# Designing a nanobody against a BrnT family toxin

The target is a bacterial toxin of the BrnT family.

Target sequence: MIFDWDDLKAESNKSKHGVSFSEAATSFSDPNAIEFLDGKNSDKEDRWILVGLSSKLQLLLIVFVEREEKVIRIVSARKAVKDEINQYFSRIKK

Starting nanobody, numbered sequentially rather than by an antibody scheme: DVQLVESGGGLVQPGGSLRLSCAASGDTISRYRMGWYRQAPGKQRELVATIGPFGGENYADSVKGRFTISRDNAKNTVYLQMNSLRPEDTAVYYCNAELVLSIFETAEYWGQGTLVTVSS

Folding the sequences together gives this model.
């Protein structure tokens, strides 16, 4: 799995949300991550949401698209909010 | 709705291999988290392996290094390659499909199961 992003968008995201896209990429290794299609406007390309723990043990919400086979473009990343945290832990598979 | 049909179960000697298949119909599986579960007689169903829409794999500790989950979206099929089989792997194996519609809502579907017996 290979990650890419727009460098200007990554800088803007870090400034706005305090989350680097490098850290966001590590959340894709969370075996308990929740992934779902963003229900808003996907006529041109499907946008996805991942909710997963980063390597810093921070739960992140990440918006991404798949550009090519095994190439993930990160669009935005932020810390998960309380309701999202609660859903993540309630849905851990056992 | 998704319908799941497992195949590939059978009798195998300890140390042997089997490949299970799960053919899906009614919807494409590309958006689904696919999984294998198993249930031995008198025991609760337990997770064996999952594979997410983007290929993220998860395994039970008891099967790590021996079993491999894979998906072929073009064939609408999920596989479980089982190597170095042990008598404790004897169980009915079930295919599972989970579609996450939002952080709050999922749909889940199960197959009827395929029996794997590991015995000398």
């Amino acid at each position: 799995m290979i990650f890419d992003w727009d460098d200007l968008k990554a800088e803007s995201n870090k400034s706005k949300h305090g989350v680097s896209f490098s850290e966001a990429a590590t959340s894709f290794s969370d075996p308990n991550a929740i992934e779902f299609l963003d229900g808003k406007n996907s006529d041109k390309e499907d946008r996805w949401i991942l909710v997963g723990l980063s390597s810093k043990l921070q739960l992140l919400l990440i918006v991404f698209v798949e550009r090519e086979e095994k190439v993930i473009r990160i669009v935005s990343a932020r810390k998960a909010v309380k309701d999202e945290i609660n859903q993540y832990f309630s849905r851990i598979k056992k | 709705d998704v319908q799941l049909v497992e195949s590939g179960g059978g009798l195998v000697q300890p140390g042997g291999s089997l490949r299970l298949s799960c053919a899906a119909s009614g919807d494409t599986i590309s958006r689904y988290r696919m999984g294998w579960y198993r249930q031995a007689p008198g025991k609760q169903r337990e997770l064996v392996a999952t594979i997410g829409p983007f290929g993220g794999e998860n395994y039970a500790d008891s099967v790590k290094g021996r079993f491999t989950i894979s998906r072929d979206n073009a064939k609408n099929t999920v596989y479980l390659q089982m190597n170095s089989l042990r008598p404790e792997d004897t169980a009915v194996y079930y295919c599972n499909a989970e579609l996450v519609l939002s952080i709050f809502e999922t749909a889940e579907y199960w197959g009827q199961g395929t029996l794997v017996t590991v015995s000398s």

None of these binders has been made or tested, and all structures and binding effects are predictions.

## The CDR2 and CDR3 loops

The first trial puts F54L + E98W in the binder, which is predicted to bind far more poorly than the template (the best design so far, here the starting nanobody). Binder F54 in CDR2 lies against target W48, F64, E66 and I72, while binder E98 in CDR3 has no lasting contact. The variant cannot be placed reliably, so its contacts offer no explanation.

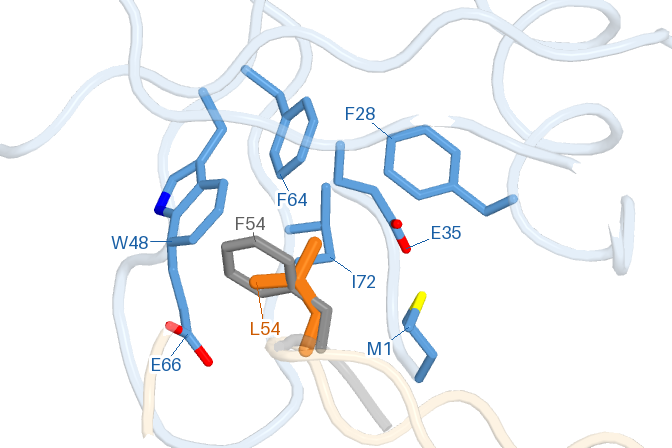
F54L beside target W48, F64, E66 and I72, with the old side chain gray, the new one orange and target residues blue. The close-ups each come from a single predicted structure, whose polar contacts are dashed; the discussion ignores those that don't recur across predictions.

As a result of R33D + I103Q + E105W, predicted affinity falls sharply. Binder I103 rests on target I34, F36, E84 and Q87, whereas binder R33 and E105 only graze the target. Again the pose is uncertain. Losing a hydrophobic side chain at 103 is one plausible cause.

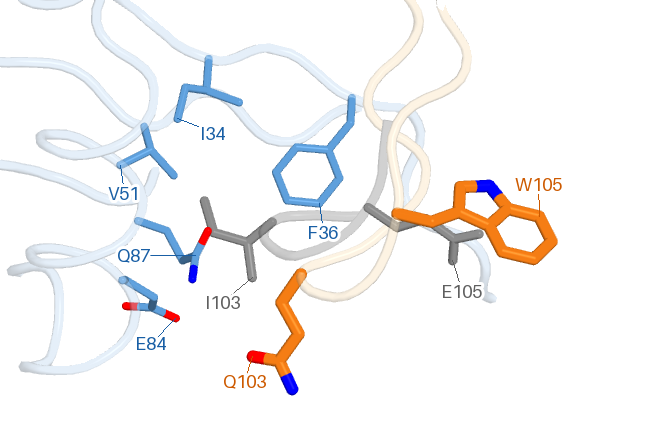
I103Q + E105W, laid onto the earlier design's pose, with target I34, F36, E84 and Q87.

I103T alone is predicted to destabilize binding. The smaller, more polar threonine keeps none of the isoleucine's contacts, and binder V100 leaves target I34. New contacts with target D46 and L37 apparently do not compensate, suggesting that position 103 needs nonpolar bulk.

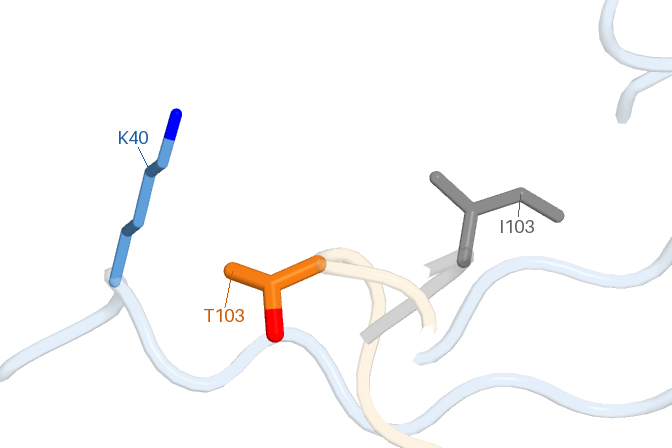
I103T near target K40, with the old binder laid onto the new pose.

Predicted affinity after F54H + E57T + I103L is greatly improved, and this variant becomes the template. Binder H54 touches target I72 and hydrogen-bonds to E35, which the phenylalanine ring cannot do. Binder L103 sits against target F36, E84 and Q87 and adds a backbone hydrogen bond to R91. Binder T57 brushes target P31, where the glutamate had no steady partner. Histidine seems suited to a site mixing acidic and nonpolar groups, but the gain belongs to the edits together.

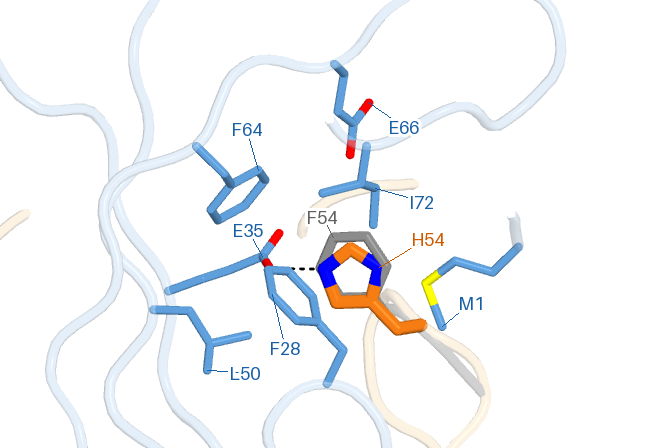
F54H among target E35, F64, E66 and I72, with the old binder laid onto the new pose.

With G56A + S102N, the binder is predicted to bind better than the template, and both edits are carried forward. Binder A56 lightly touches target F28, S29, D30 and P31, where glycine had no stable contact. Binder N102 keeps the serine's backbone hydrogen bond to target R91. The added methyl group may help, although neither edit is tested alone.

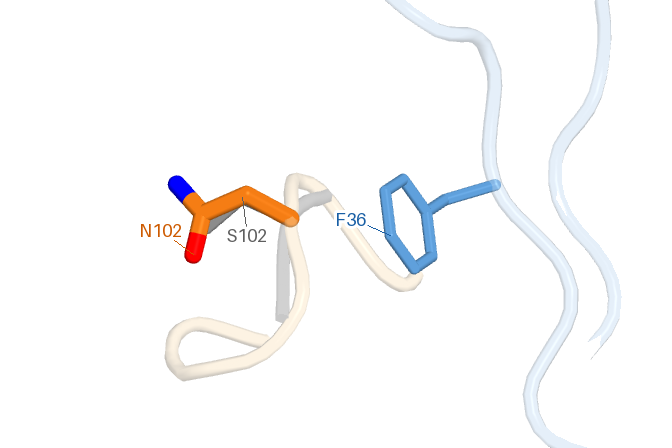
S102N near target F36.

## CDR3 and the helix bearing target Q87

As a result of L103Q, predicted affinity drops steeply. Binder L103 lies against target E84 and Q87, with backbone hydrogen bonds to Q87 and R91, and glutamine retains only the bond to R91. Since the side chains are similar in size, polarity is the likely problem, even beside these polar target residues.

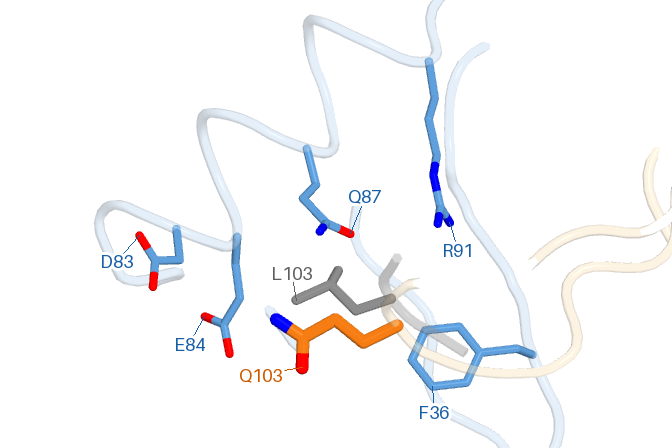
L103Q with target F36, E84, Q87 and R91.

The combination A56G + L103Y + F104L is predicted to be strongly destabilizing. Binder Y103 reaches target F36 and hydrogen-bonds to E84, but lacks the backbone bond to R91. Binder L104 only skims target Q87, on which the phenylalanine rested, while binder G56 loses the alanine's light contacts and H54 leaves target I72. Any of these losses could contribute.

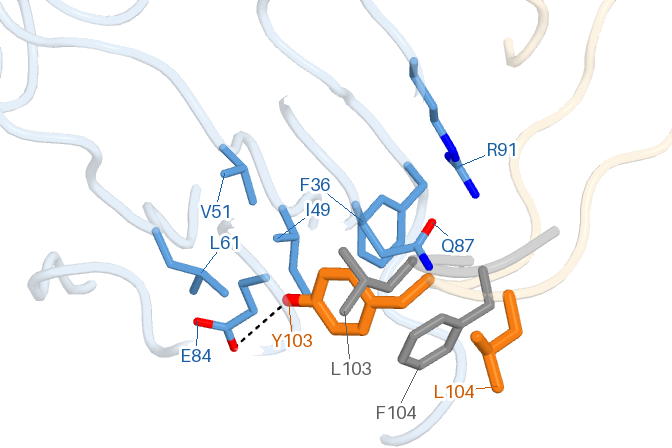
L103Y + F104L with target F36, E84, Q87 and R91.

Modelled affinity after N102Y is greatly reduced. Binder Y102 meets target K40 and gives up the backbone hydrogen bond to R91. Binder F104 moves onto target F36, V51 and E84, while binder L103 loses its hold on E84, Q87 and R91. The large ring appears to rearrange CDR3, displacing the leucine.

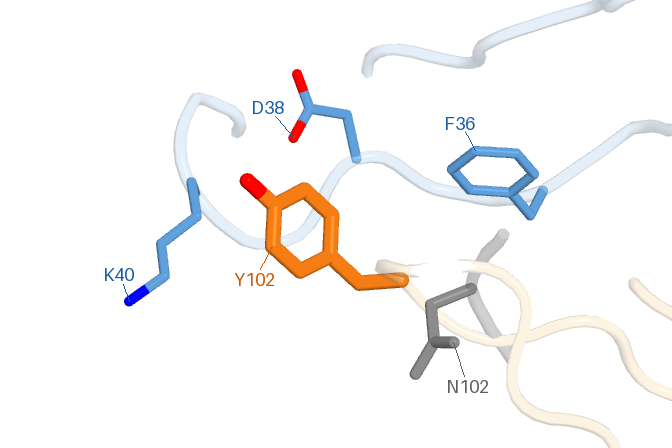
N102Y with target F36, D38 and K40.

## The strand face around target E35 and W48

H54S + A56G + L103V is expected to give a far poorer binder than the template. In the template, binder H54 hydrogen-bonds to target E35 and E66 and nestles against W48, F64 and I72. Each edit shrinks a side chain that touches the target, but no dependable pose emerges to show which matters.

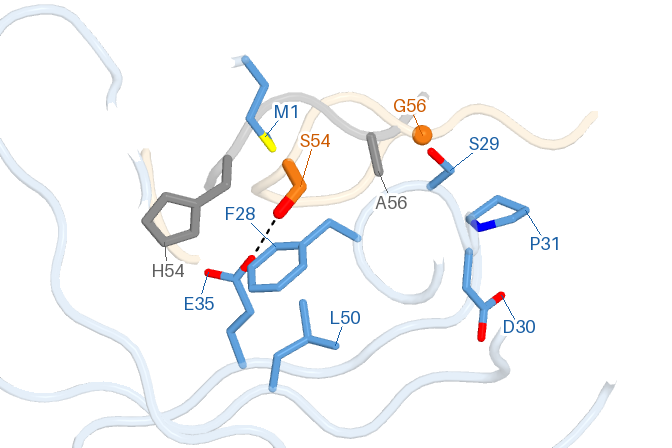
H54S + A56G with target F28, P31 and E35.

As a result of R31M + H54V, expected affinity decreases greatly. Binder M31 lies on target L37 and W48 as the arginine does. Binder V54 keeps the histidine's neighbours but cannot make its hydrogen bonds to target E35 and E66. Those bonds may account for the decline, though binder R33 and L47 also lose contact with target K93 and K94, respectively.

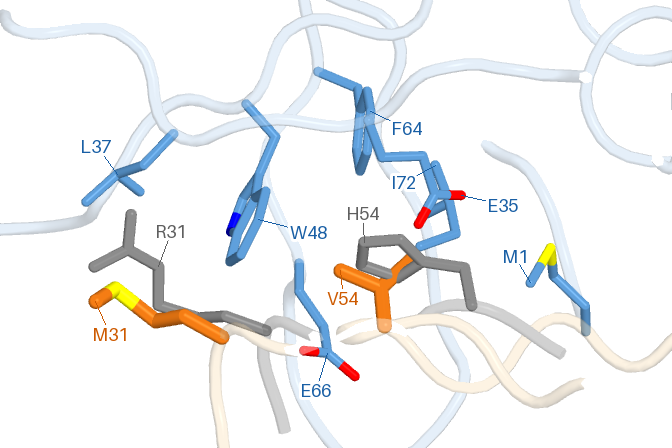
R31M + H54V with target E35, L37, W48 and E66.

The edits G52S + H54F + T106S are predicted to destabilize binding severely. Binder F54 covers the histidine's site without its hydrogen bonds, and binder S52, like the glycine, scarcely meets target E35. Binder S106 gains a hydrogen bond to target R91, and salt bridges form from binder R33 and E98 to target E35 and R91, respectively. The loss despite these additions again suggests, without proving, that the histidine's bonds matter.

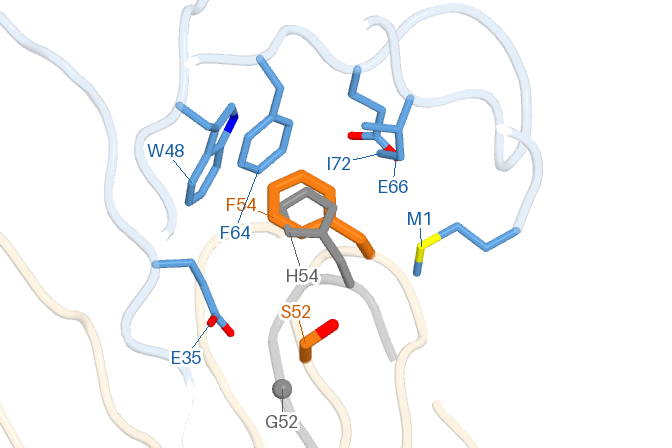
G52S + H54F with target E35, W48, F64 and E66.

## The flanks near target P31, R91 and K93

Predicted affinity after R33Q + L103I is reduced. Binder Q33 removes a positive charge beside target K93 but hardly touches it, and binder E108 loses its salt bridge to that lysine. Binder I103 spreads onto target I34, F36 and V51 but lacks the leucine's backbone hydrogen bond to Q87. Wider hydrophobic contact is evidently no guarantee of improvement.

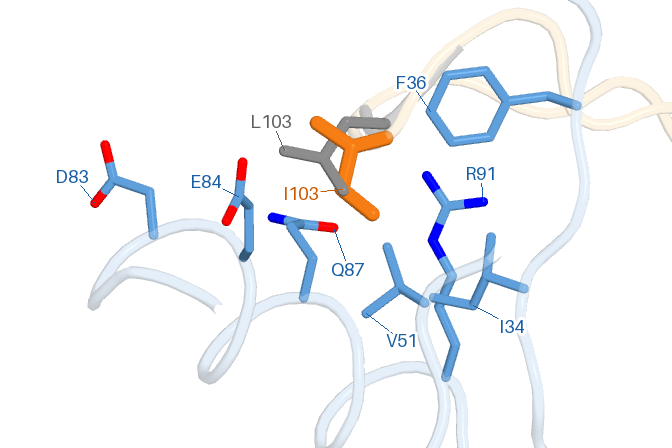
L103I with target I34, F36, V51 and Q87.

With T57I, the binder is predicted to be on par with the template, which retains threonine. Either side chain at binder position 57 only grazes target P31, so extra hydrophobic surface probably has little to bury against.

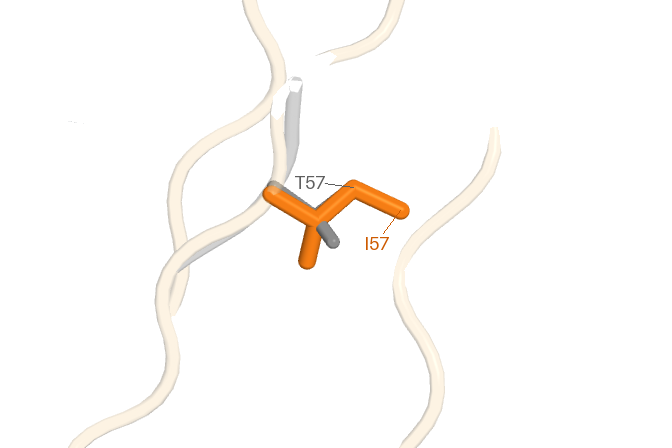
T57I, with no target residue close enough to be drawn.

As a result of N58F, computed affinity falls sharply. Binder N58 rests on target P31, and the phenylalanine extends to S29 and D30. Farther away, binder R33 shifts from target K93 toward the similarly charged R91, binder L47 leaves target K94, and binder E98 gains salt bridges to R91 and K94. The ring may suit this polar loop poorly and shift the whole binder.

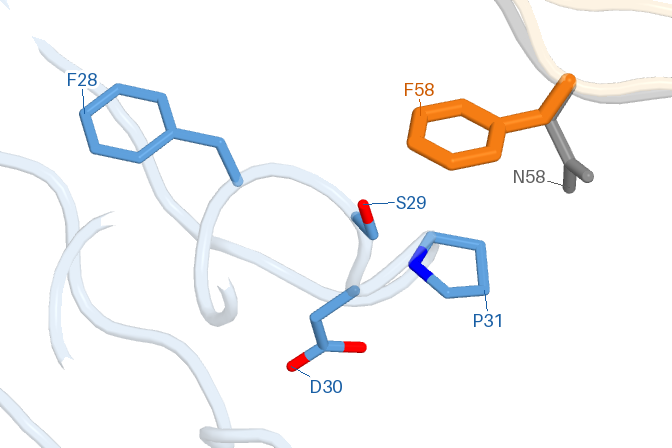
N58F with target S29, D30 and P31, the old binder laid onto the new pose.

L103F + E105D is predicted to destabilize binding. Binder F103 keeps the leucine's contacts and adds target F36 and V51, but binder F104 loses target Q87. Binder D105 remains as marginal to target R91 as the glutamate. A ring at 103 may crowd its neighbour, although that edit is not isolated.

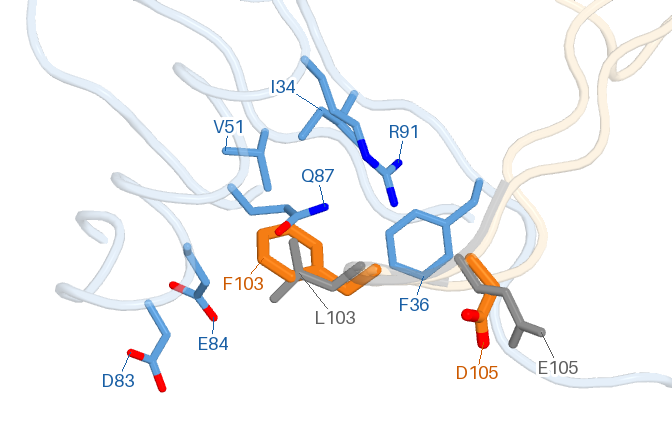
L103F + E105D with target F36, V51, Q87 and R91.

Expected affinity after E105W + T106Y is reduced. Binder W105 still only skims target R91, whereas binder Y106 leans on it more fully than the threonine, and binder V100 also reaches it. The contacts do not explain the decline, though removing an acid near this arginine could contribute.

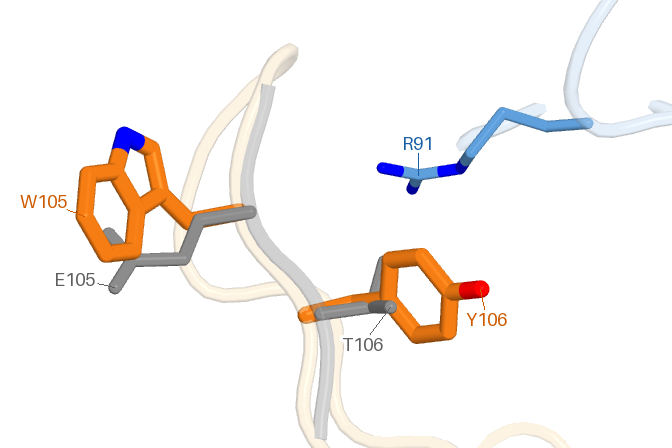
E105W + T106Y beside target R91.

## Around target F28 and the basic tail

A56I is predicted to make a better binder than the template, and it is carried forward. Where alanine only brushes the target, binder I56 settles against target F28 and P31. Binder L47, in the framework, also gains a backbone hydrogen bond to target K94, and binder L103 reaches target I34. The branched hydrocarbon probably fills space beside the two nonpolar rings that a methyl group leaves empty.

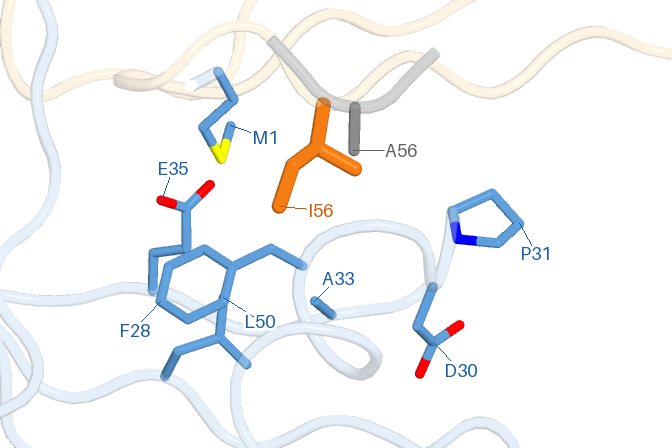
A56I with target F28, D30 and P31.

As a result of H54L + F104Y, predicted affinity decreases. Binder L54 touches target F28, E35 and F64 and has a backbone hydrogen bond to E35, but lacks the histidine's side-chain bonds and its contacts with W48, E66 and I72. Binder Y104 rests on target Q87 like the phenylalanine, although binder L103 loses its backbone bond there. The changes at 54 are a plausible, unconfirmed cause.

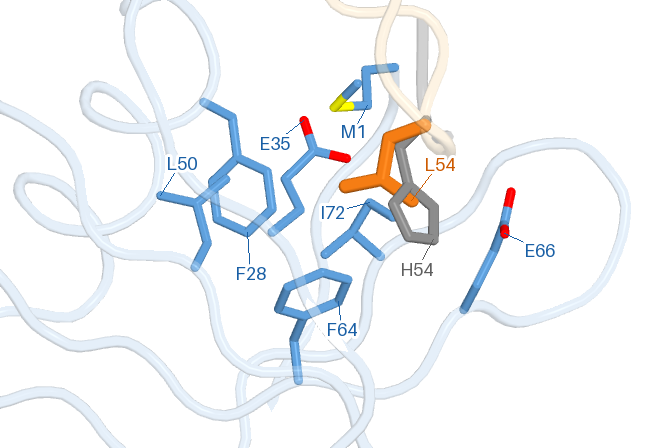
H54L with target F28, E35, F64 and E66.

R33G is predicted to be neutral for binding, so the template keeps arginine. Binder R33 touches target K93 but holds its positive charge near both K93 and R91. Glycine makes no lasting contact, and the salt bridge from binder E108 to target K93 disappears, as does the contact of binder V100 with target I34. Relief of repulsion may offset these losses.

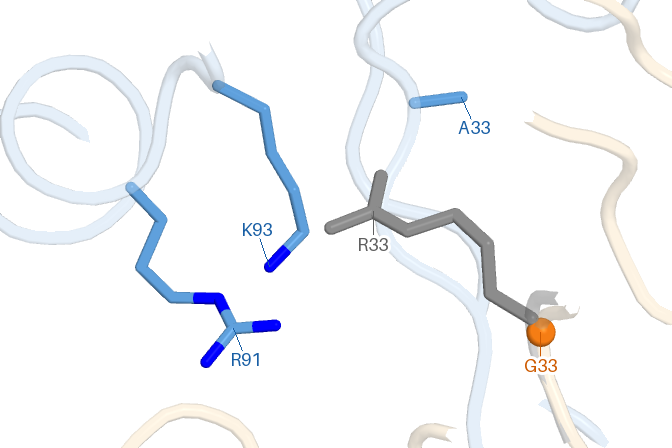
R33G with target A33, R91 and K93.

## What the target asks of a binder

The best design carries F54H + G56I + E57T + S102N + I103L. It is predicted to bind far better than the starting nanobody, with a confidently modelled interface.

Final sequence: DVQLVESGGGLVQPGGSLRLSCAASGDTISRYRMGWYRQAPGKQRELVATIGPHGITNYADSVKGRFTISRDNAKNTVYLQMNSLRPEDTAVYYCNAELVLNLFETAEYWGQGTLVTVSS

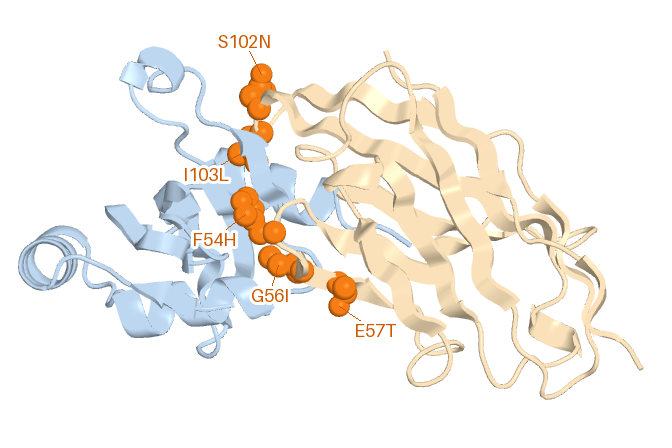
The final complex, with the target pale blue, the binder pale orange and side chains that differ from the start as orange spheres.

In CDR2, the predictions favor histidine at binder position 54, a ring that lies against target W48, F64 and I72 while hydrogen-bonding to E35 and E66. Every variant replacing it fares worse, though each carries other edits. Position 56 favors a branched hydrophobic side chain against target F28 and P31, the only gain traced to a single edit. Binder R31 and P53 flank target W48 in the final model.

In CDR3, the predictions favor leucine at binder position 103, against target I34, F36, E84 and Q87, supported by binder V100 and F104. Acidic binder residues E98 and E108 pair with the target's basic R91 and K93 region, and binder L47 lies along target K93 and K94.

Binder position 57 tolerates isoleucine and position 33 tolerates glycine, with no predicted gain. The predictions disfavor polar side chains at 103 and bulky aromatic residues at 58 and 102, and variants with rings at 103, 105 or 106 also fare worse. They favor added bulk where it meets a nonpolar patch and leaves the neighbouring contacts in place.